# Nanobody mutants against a DUF6894 family protein

Target, a DUF6894 family protein from Phyllobacteriaceae: MPRYFFHIDNGSQAPDPEGTEMSGVDEARAEAISLAGAVLRELDGAFWHQGSPWTMHVTDERNRLLFSLHFGAEVPTGEVTYRPRGGKDD

Starting nanobody and first template, numbered sequentially along the chain: QVQLQQSGGGLVQAGGSLRLSCAASGRDFRRKDFGWFRQAPGKEREFVGGIISSDGSTTYADSVRGRFTISRDDAKATVYLQMNSLKPEDTAVYYCATLADPRYIRRENFYVIWGQGTQVTVSS

Folding the sequences together gives this model.
């Protein structure tokens, strides 16, 4: 089975030296989302203090980058009112 | 958010015992999973053992199996590492950390919140 590596970088690098065997890239994509959710849930409010976006890089056994996930936040510098796009018949 | 405060390290003679403590602040301690890691001077940090909340099961690295025991006290929101039959090669800084997903208990890169570290020195 192919092996996939889930490297996390949130200002400190957490490489995945062992990897996980999976049936293919579709399973690796699903696992990346599941892991991202679990890590971000555990990070919780500490996310706001790390000073960097949260990133996951997924590679194969030859260290080729298959895809990356990014989670970040933007805080407006001035007063900005949130206005949802369209929606109701209003 | 959780913070982890470690204590209980120090100097001990070979064959001796120490108990390390990892006190968690914040809510939801009973649902969290934990691991212990160690880093000797000039070496990579390595997995020592871990404990999952769902059934209290523990996992250990081969180098410490039978000598180290992990336990938790929900009332004190504290995880313990009992280290018996200590050897000079157990000399390291020990870290506790929270685990994102119990499937990856041995995988350091999936641990999220880390304690500050506790020095353990085992003299021959």
């Amino acid at each position: 089975m192919p092996r996939y590596f889930f490297h996390i970088d949130n200002g400190s690098q957490a490489p995945d030296p062992e990897g996980t065997e999976m049936s293919g890239v579709d399973e690796a994509r699903a696992e990346a989302i599941s892991l991202a959710g679990a890590v971000l849930r555990e990070l919780d409010g500490a996310f706001w203090h790390q000073g960097s976006p949260w990133t996951m890089h997924v590679t194969d056994e030859r260290n080729r980058l298959l895809f990356s996930l990014h989670f970040g936040a933007e805080v407006p510098t001035g007063e900005v009112t949130y206005r949802p796009r369209g929606g109701k018949d209003d | 958010q959780v913070q982890l405060q470690q204590s209980g390290g120090g100097l001990v003679q070979a064959g001796g015992s120490l108990r390390l403590s990892c006190a968690a602040s914040g809510r939801d301690f009973r649902r969290k999973d934990f691991g212990w890691f160690r880093q000797a001077p000039g070496k990579e940090r390595e997995f020592v053992g871990g404990i999952i909340s769902s059934d209290g099961s523990t996992t250990y690295a081969d180098s410490v199996r039978g000598r180290f025991t992990i336990s938790r006290d929900d009332a004190k929101a504290t995880v313990y590492l009992q280290m018996n039959s200590l050897k000079p090669e157990d000399t390291a800084v020990y870290y506790c950390a929270t685990l994102a997903d119990p499937r990856y208990i041995r995988r350091e890169n999936f641990y999220v919140i880390w304690g500050q570290g506790t020095q353990v020195t085992v003299s021959s």

All structures and binding effects described here are computed predictions, not measurements.

## 1. R31W and L99M

With R31W in CDR1 and L99M in CDR3, predicted affinity is about unchanged, and the template stays. Neither arginine nor tryptophan at binder position 31 holds a lasting contact, and Met99, like leucine, only grazes the target's Glu42. Both side chains are peripheral, which probably explains the tolerance.

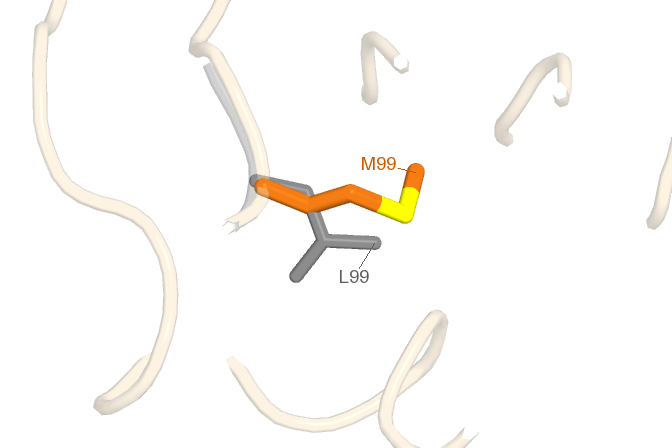
L99M, with no target residue near enough to draw; close-ups show old side chains in gray, new ones in orange and target residues in blue. Each close-up shows one of several predicted models, with close polar atoms joined by dashes; some don't hold up in repeat predictions, and the text doesn't count them.

## 2. T98S and D101S

The CDR3 mutant T98S/D101S performs on a par with the template in silico and is not adopted. Ser98 preserves threonine's hydrogen bond and packing with the target's Glu42, suggesting that the methyl group is dispensable. Ser101 brushes the target's Leu35, where aspartate had no stable contact. Nearby loop contacts shift with little net effect.

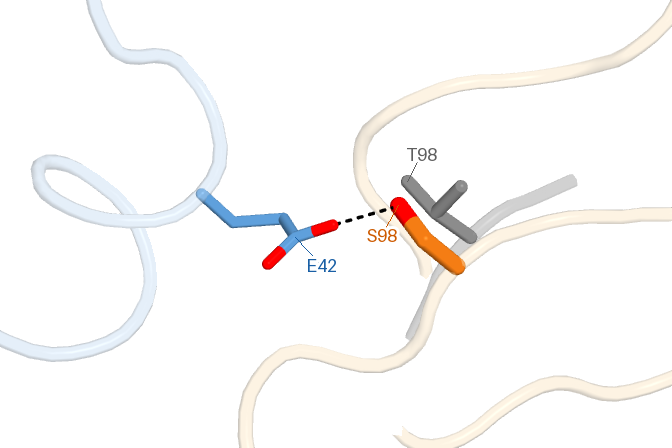
T98S beside the target's Glu42.

## 3. T98H and R107K

Combining T98H and R107K in CDR3 is expected to reduce affinity sharply. His98 still hydrogen-bonds to the target's Glu42. Lys107 keeps arginine's hydrogen bonds to the target's Gly19 backbone and Thr20, but loses the salt bridge to Asp16 and the packing against Glu18 and Gly19. Positive charge alone may not replace arginine's broad guanidinium group, although the bulkier His98 could also be responsible.

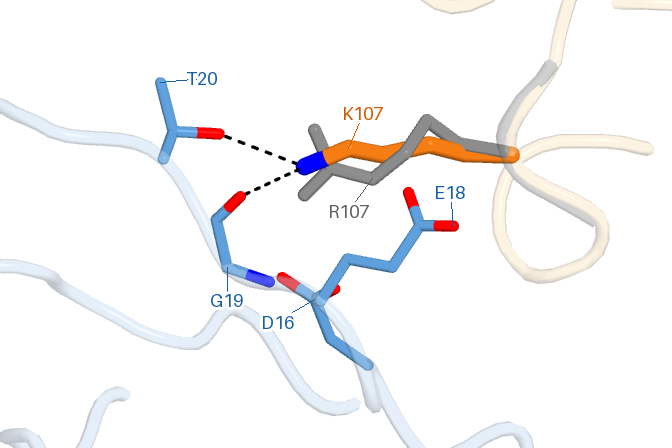
R107K with the target's Asp16, Glu18, Gly19 and Thr20.

## 4. R107S and V112G

The mutant carrying R107S and V112G in CDR3 is less likely to bind, by the model. Ser107 gives up arginine's salt bridge and hydrogen bonds and merely skims the target loop from Pro15 to Pro17. Gly112 has no side chain to fill valine's place against the target's Val39, Glu42 and Leu43. Either loss could account for the decline.

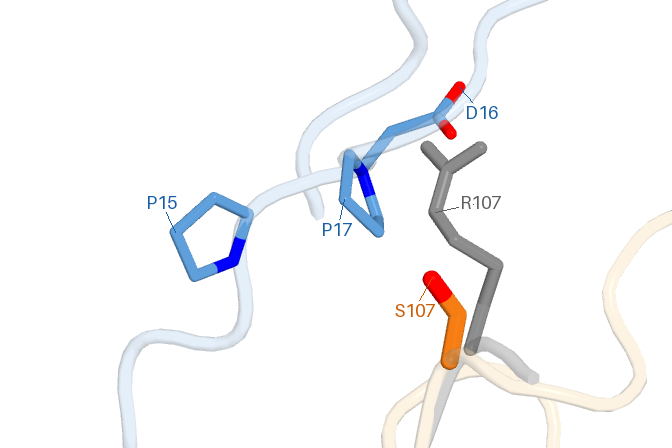
R107S near the target's Pro15, Asp16 and Pro17, with the old binder overlaid on the new pose.

## 5. L99F and V112E

Predicted affinity decreases steeply with the CDR3 swaps L99F and V112E. Phe99 stays as marginal to the target's Glu42 as leucine was. Glu112 retains contact with the target's Val39 and Leu43 and adds a hydrogen bond to Asn10, but no longer lies against Glu42. A carboxylate beside hydrophobic residues and another acid is a plausible cost, though the two swaps are not separated.

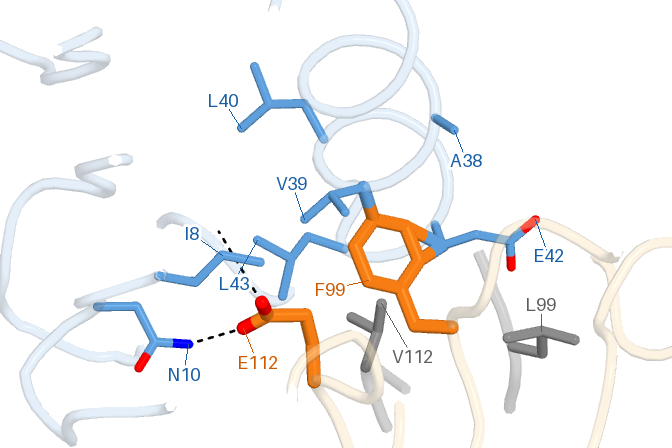
V112E and L99F, with target residues including Asn10, Val39, Glu42 and Leu43.

## 6. R103T and Y104T

R103T with Y104T, both in CDR3, underperforms the template in silico. The target's Glu31 loses its salt bridge with binder Arg103 and its hydrogen bond with Tyr104. Thr103 makes no lasting contact, and Thr104 hardly reaches the target's Leu35, which tyrosine covered. Threonine appears too short to engage this helix from either position.

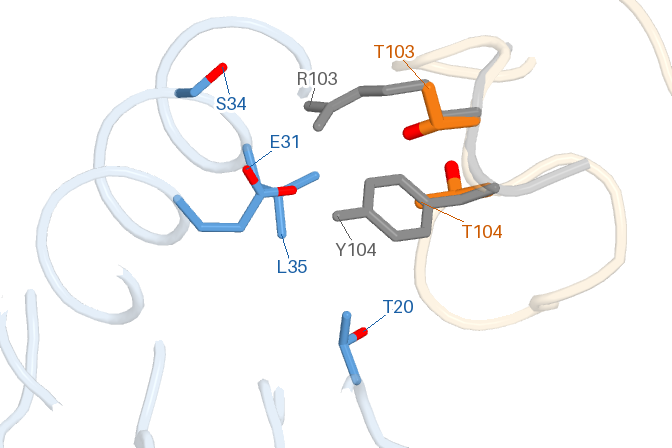
Y104T and R103T with the target's Thr20, Glu31, Ser34 and Leu35.

## 7. K32Y and D101F

The mutant with K32Y in CDR1 and D101F in CDR3 is far inferior by the score. Tyr32 rests against the target's Glu42 but cannot form lysine's salt bridge. Phe101 adds packing with the target's Ser34 and Leu35, while binder Asn109 loses its hydrogen bond to the backbone of the target's Phe6. The added aromatic surface seemingly fails to repay these polar losses.

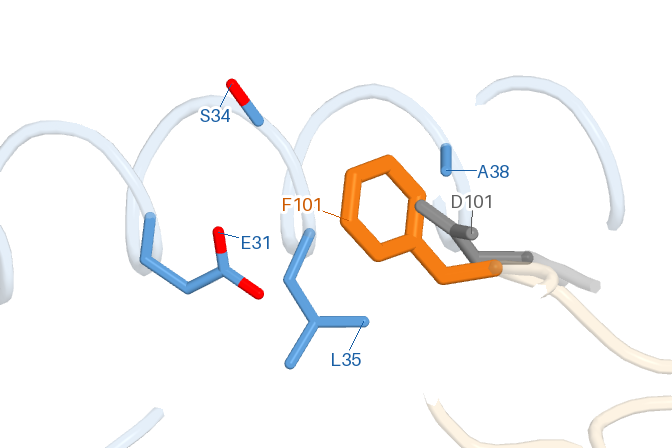
D101F with the target's Glu31, Ser34, Leu35 and Ala38.

## 8. Y104L and F110L

Predicted affinity increases with Y104L and F110L in CDR3, and this mutant becomes the template. Leu104 gives up tyrosine's hydrogen bond to the target's Glu31 and most of its contact with Leu35. Leu110 stays against the target's Leu35 but leaves Phe6 and Ile8.

These losses do not explain the gain. Elsewhere, binder Asn109 acquires a hydrogen bond to the backbone of the target's Ala14, and Arg107 shifts its packing from the target's Glu18 to Asp16. The smaller side chains may let CDR3 settle better against this loop.

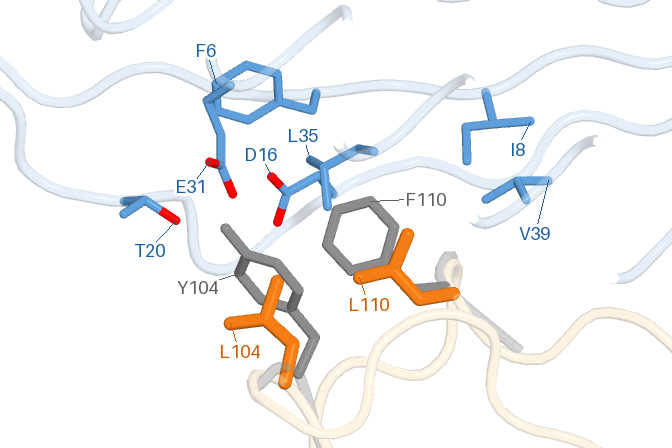
F110L and Y104L, with target residues including Phe6, Ile8, Glu31 and Leu35.

## 9. R103I and R107S

The CDR3 pair R103I and R107S makes binding much less likely, by the model. Ile103 loses the salt bridge to the target's Glu31. Ser107 forfeits the bridges to the target's Asp16 and Glu18, which Arg107 forms in this template, along with the hydrogen bonds to Gly19 and Thr20. The mutant probably suffers from leaving both acidic patches without their positive partners.

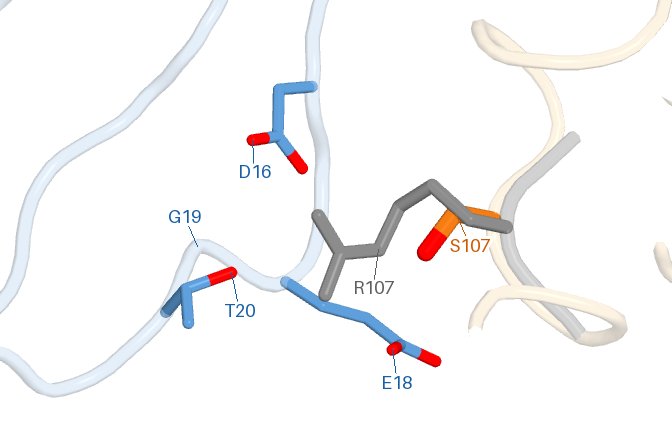
R107S with the target's Asp16, Glu18, Gly19 and Thr20.

## 10. L99G and L110F

L99G together with L110F in CDR3 is far inferior by the score. The model cannot place this mutant reliably, so its contacts are unknown. Phe110 is accommodated in the starting nanobody, which casts suspicion on Gly99. Although binder Leu99 scarcely meets the target's Glu42, it may support a loop shape that flexible glycine cannot.

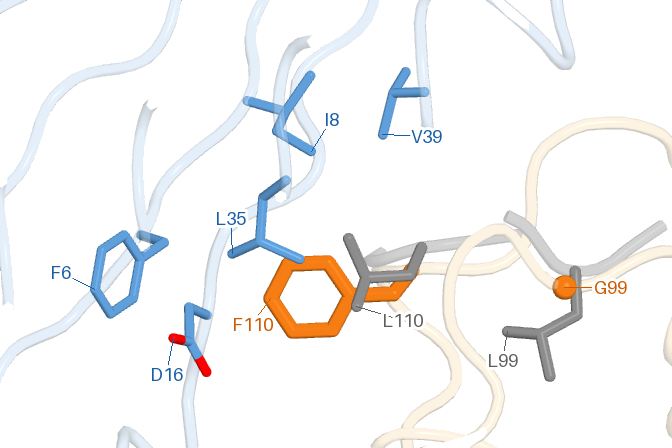
L110F and L99G with the target's Phe6, Ile8, Asp16, Leu35 and Val39.

## 11. L104H and V112L

A large reduction in affinity is expected from the CDR3 swaps L104H and V112L. His104 gains a hydrogen bond to the target's Glu31, and Leu112 meets the same target residues as valine: Val39, Glu42 and Leu43. However, binder Thr98 loses its packing with the target's Glu42, and Arg107 its salt bridge to Glu18. The longer leucine may displace its neighbors, but the effect of His104 is not separable.

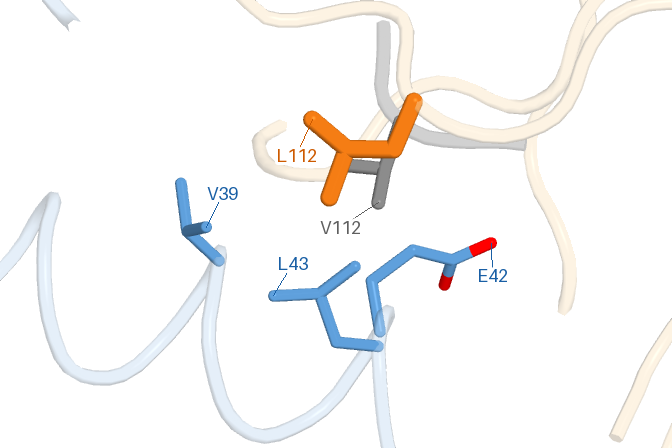
V112L with the target's Val39, Glu42 and Leu43.

## 12. R103H and I113R

The CDR3 mutant R103H/I113R underperforms by a wide margin in silico. Histidine, shorter and mostly uncharged, loses Arg103's salt bridge to the target's Glu31. Arg113, like isoleucine, only skirts the target's Glu42, Leu43 and Ala46, so its charge finds no partner. The template's salt bridge between CDR1 Arg27 and the target's Asp44 also disappears, probably adding to the cost.

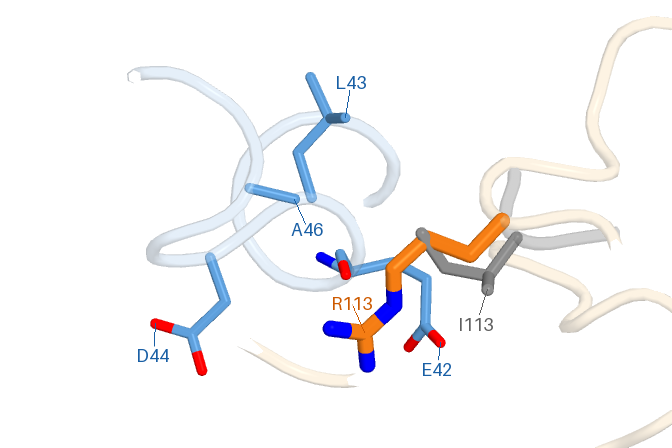
I113R with the target's Glu42, Leu43, Asp44 and Ala46.

## 13. L99N and A100L

With L99N and A100L in CDR3, predicted affinity falls heavily. No dependable complex emerges, so any explanation rests on the template. There, binder Ala100 fits against the target's Ala38 and Val39, where leucine may be too large. Polar Asn99 could also weaken whatever support Leu99 gives the loop.

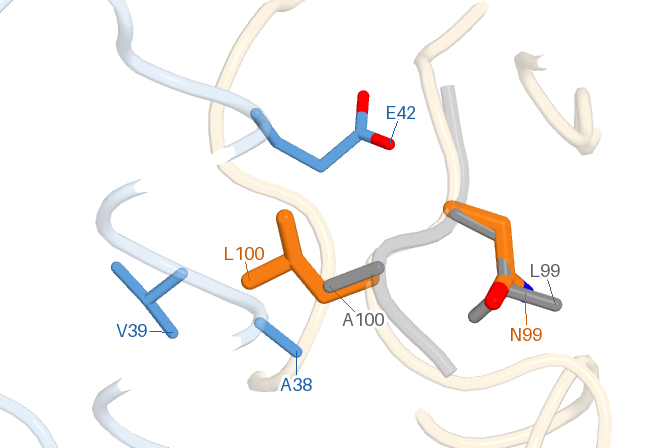
A100L and L99N with the target's Ala38, Val39 and Glu42.

## 14. R27M and D101S

The mutant with R27M in CDR1 and D101S in CDR3 is much less likely to bind, by the model. Met27 loses the salt bridge to the target's Asp44, and binder Gln1 releases the target's Gly45 and Ala46. Ser101 removes a negative charge that this template holds near the target's Glu31, but weakens contact with Leu35. D101S is tolerated in mutant 2, on the earlier template, so losing Arg27 is the likelier cause.

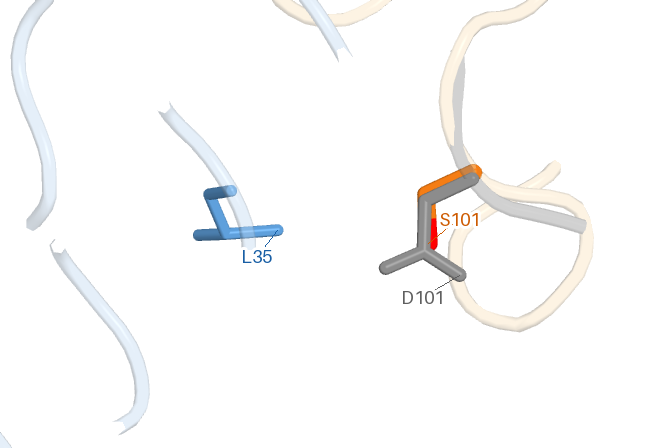
D101S beside the target's Leu35.

## 15. L104Y and R107S

L104Y paired with R107S in CDR3 is expected to reduce affinity. Tyr104 recovers its hydrogen bond to the target's Glu31 and its packing with Leu35. Ser107, however, holds none of arginine's contacts with the target's Asp16, Glu18, Gly19 and Thr20, and binder Asn109 loses its bond to the target's Ala14. The loss at this loop appears to outweigh the gain at the helix.

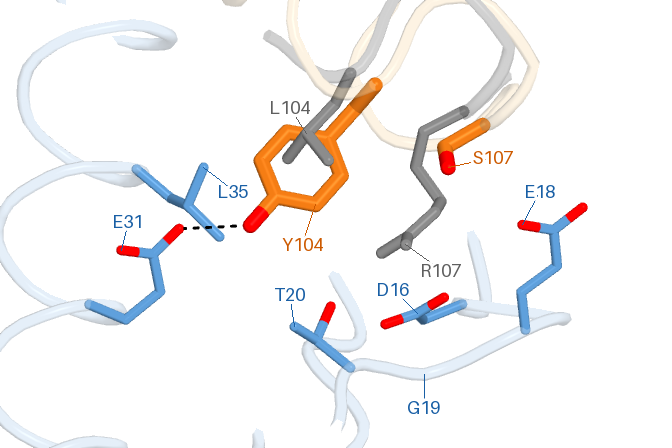
R107S and L104Y with the target's Asp16, Glu18, Gly19, Thr20, Glu31 and Leu35.

## 16. R27L and N109P

Predicted affinity decreases greatly with R27L in CDR1 and N109P in CDR3. The mutant's placement is too uncertain to read contacts from. Leucine cannot replace Arg27's salt bridge to the target's Asp44. Proline lacks the amide side chain of Asn109, which in the template hydrogen-bonds to the backbone of the target's Phe6 and Ala14, and its ring may distort CDR3. Either swap could be decisive.

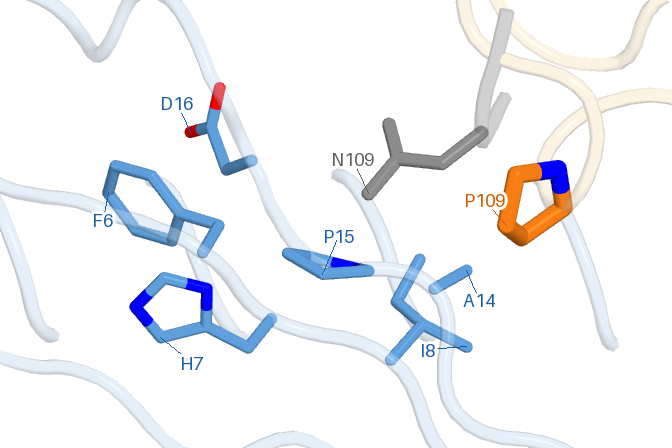
N109P with the target's Phe6, His7, Ile8, Ala14, Pro15 and Asp16.

## 17. L104Y and I113M

The CDR3 mutant L104Y/I113M outperforms the template in silico and replaces it. Tyr104 again hydrogen-bonds to the target's Glu31 and covers Leu35, this time with Arg107 in place. Met113 lies against the target's Leu43 and Ala46, which isoleucine scarcely reached. Its long, flexible, nonpolar side chain seems suited to this hydrophobic helix end. Both swaps add contacts, so neither can take sole credit.

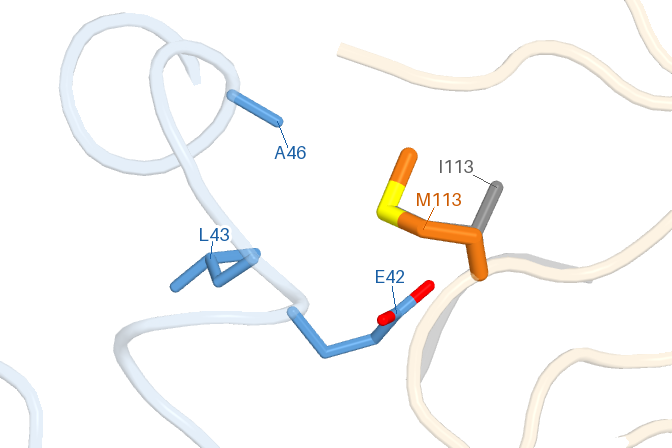
I113M with the target's Glu42, Leu43 and Ala46.

## 18. D101E and V112L

D101E with V112L in CDR3 is far inferior by the score, and the template stays. Glu101 keeps contact with the target's Leu35 and no longer sits close to Glu31, while Leu112 retains valine's partners. Yet packing is lost between binder Thr98 and target Glu42, binder Leu110 and target Leu35, and binder Met113 and target Leu43. As in mutant 11, crowding by Leu112 is a plausible but unisolated cause.

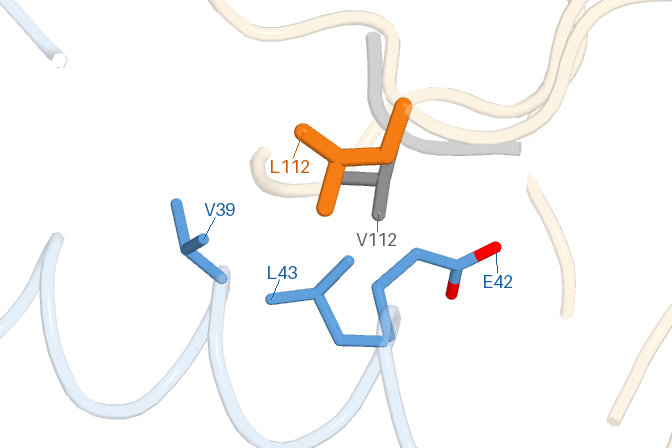
V112L with the target's Val39, Glu42 and Leu43.

## Final design and target preferences

Mutant 17 is the best design overall and is predicted to bind far better than the starting nanobody. Because position 104 returns to tyrosine, it differs from the start only by F110L and I113M.

Final sequence: QVQLQQSGGGLVQAGGSLRLSCAASGRDFRRKDFGWFRQAPGKEREFVGGIISSDGSTTYADSVRGRFTISRDDAKATVYLQMNSLKPEDTAVYYCATLADPRYIRRENLYVMWGQGTQVTVSS

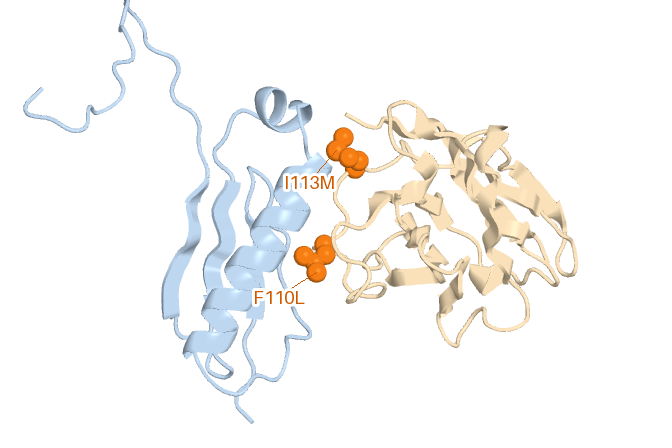
The final complex, with the target in pale blue, the binder in pale orange and side chains that differ from the start as orange spheres.

The predictions favor a binder that pairs the target's acidic residues with long, basic side chains: Arg107 for Asp16 and Glu18, Arg103 for Glu31, Lys32 for Glu42 and Arg27 for Asp44. Every mutant that replaces one of these fares worse in silico, though always alongside another swap. Polar binder residues complete the network, with Asn109 bonding to the target backbone, Tyr104 to the target's Glu31, and a small hydroxyl residue at 98 to its Glu42.

Along the hydrophobic surface from the target's Leu35 to Ala46, fit appears to matter more than bulk. The favored binder residues are Ala100, Leu110, Val112 and Met113, with leucine or methionine at 99, perhaps supporting the loop. The predictions argue against removing the basic residues, enlarging position 100, placing glycine or asparagine at 99 or proline at 109, and replacing Val112 with glycine, leucine or glutamate.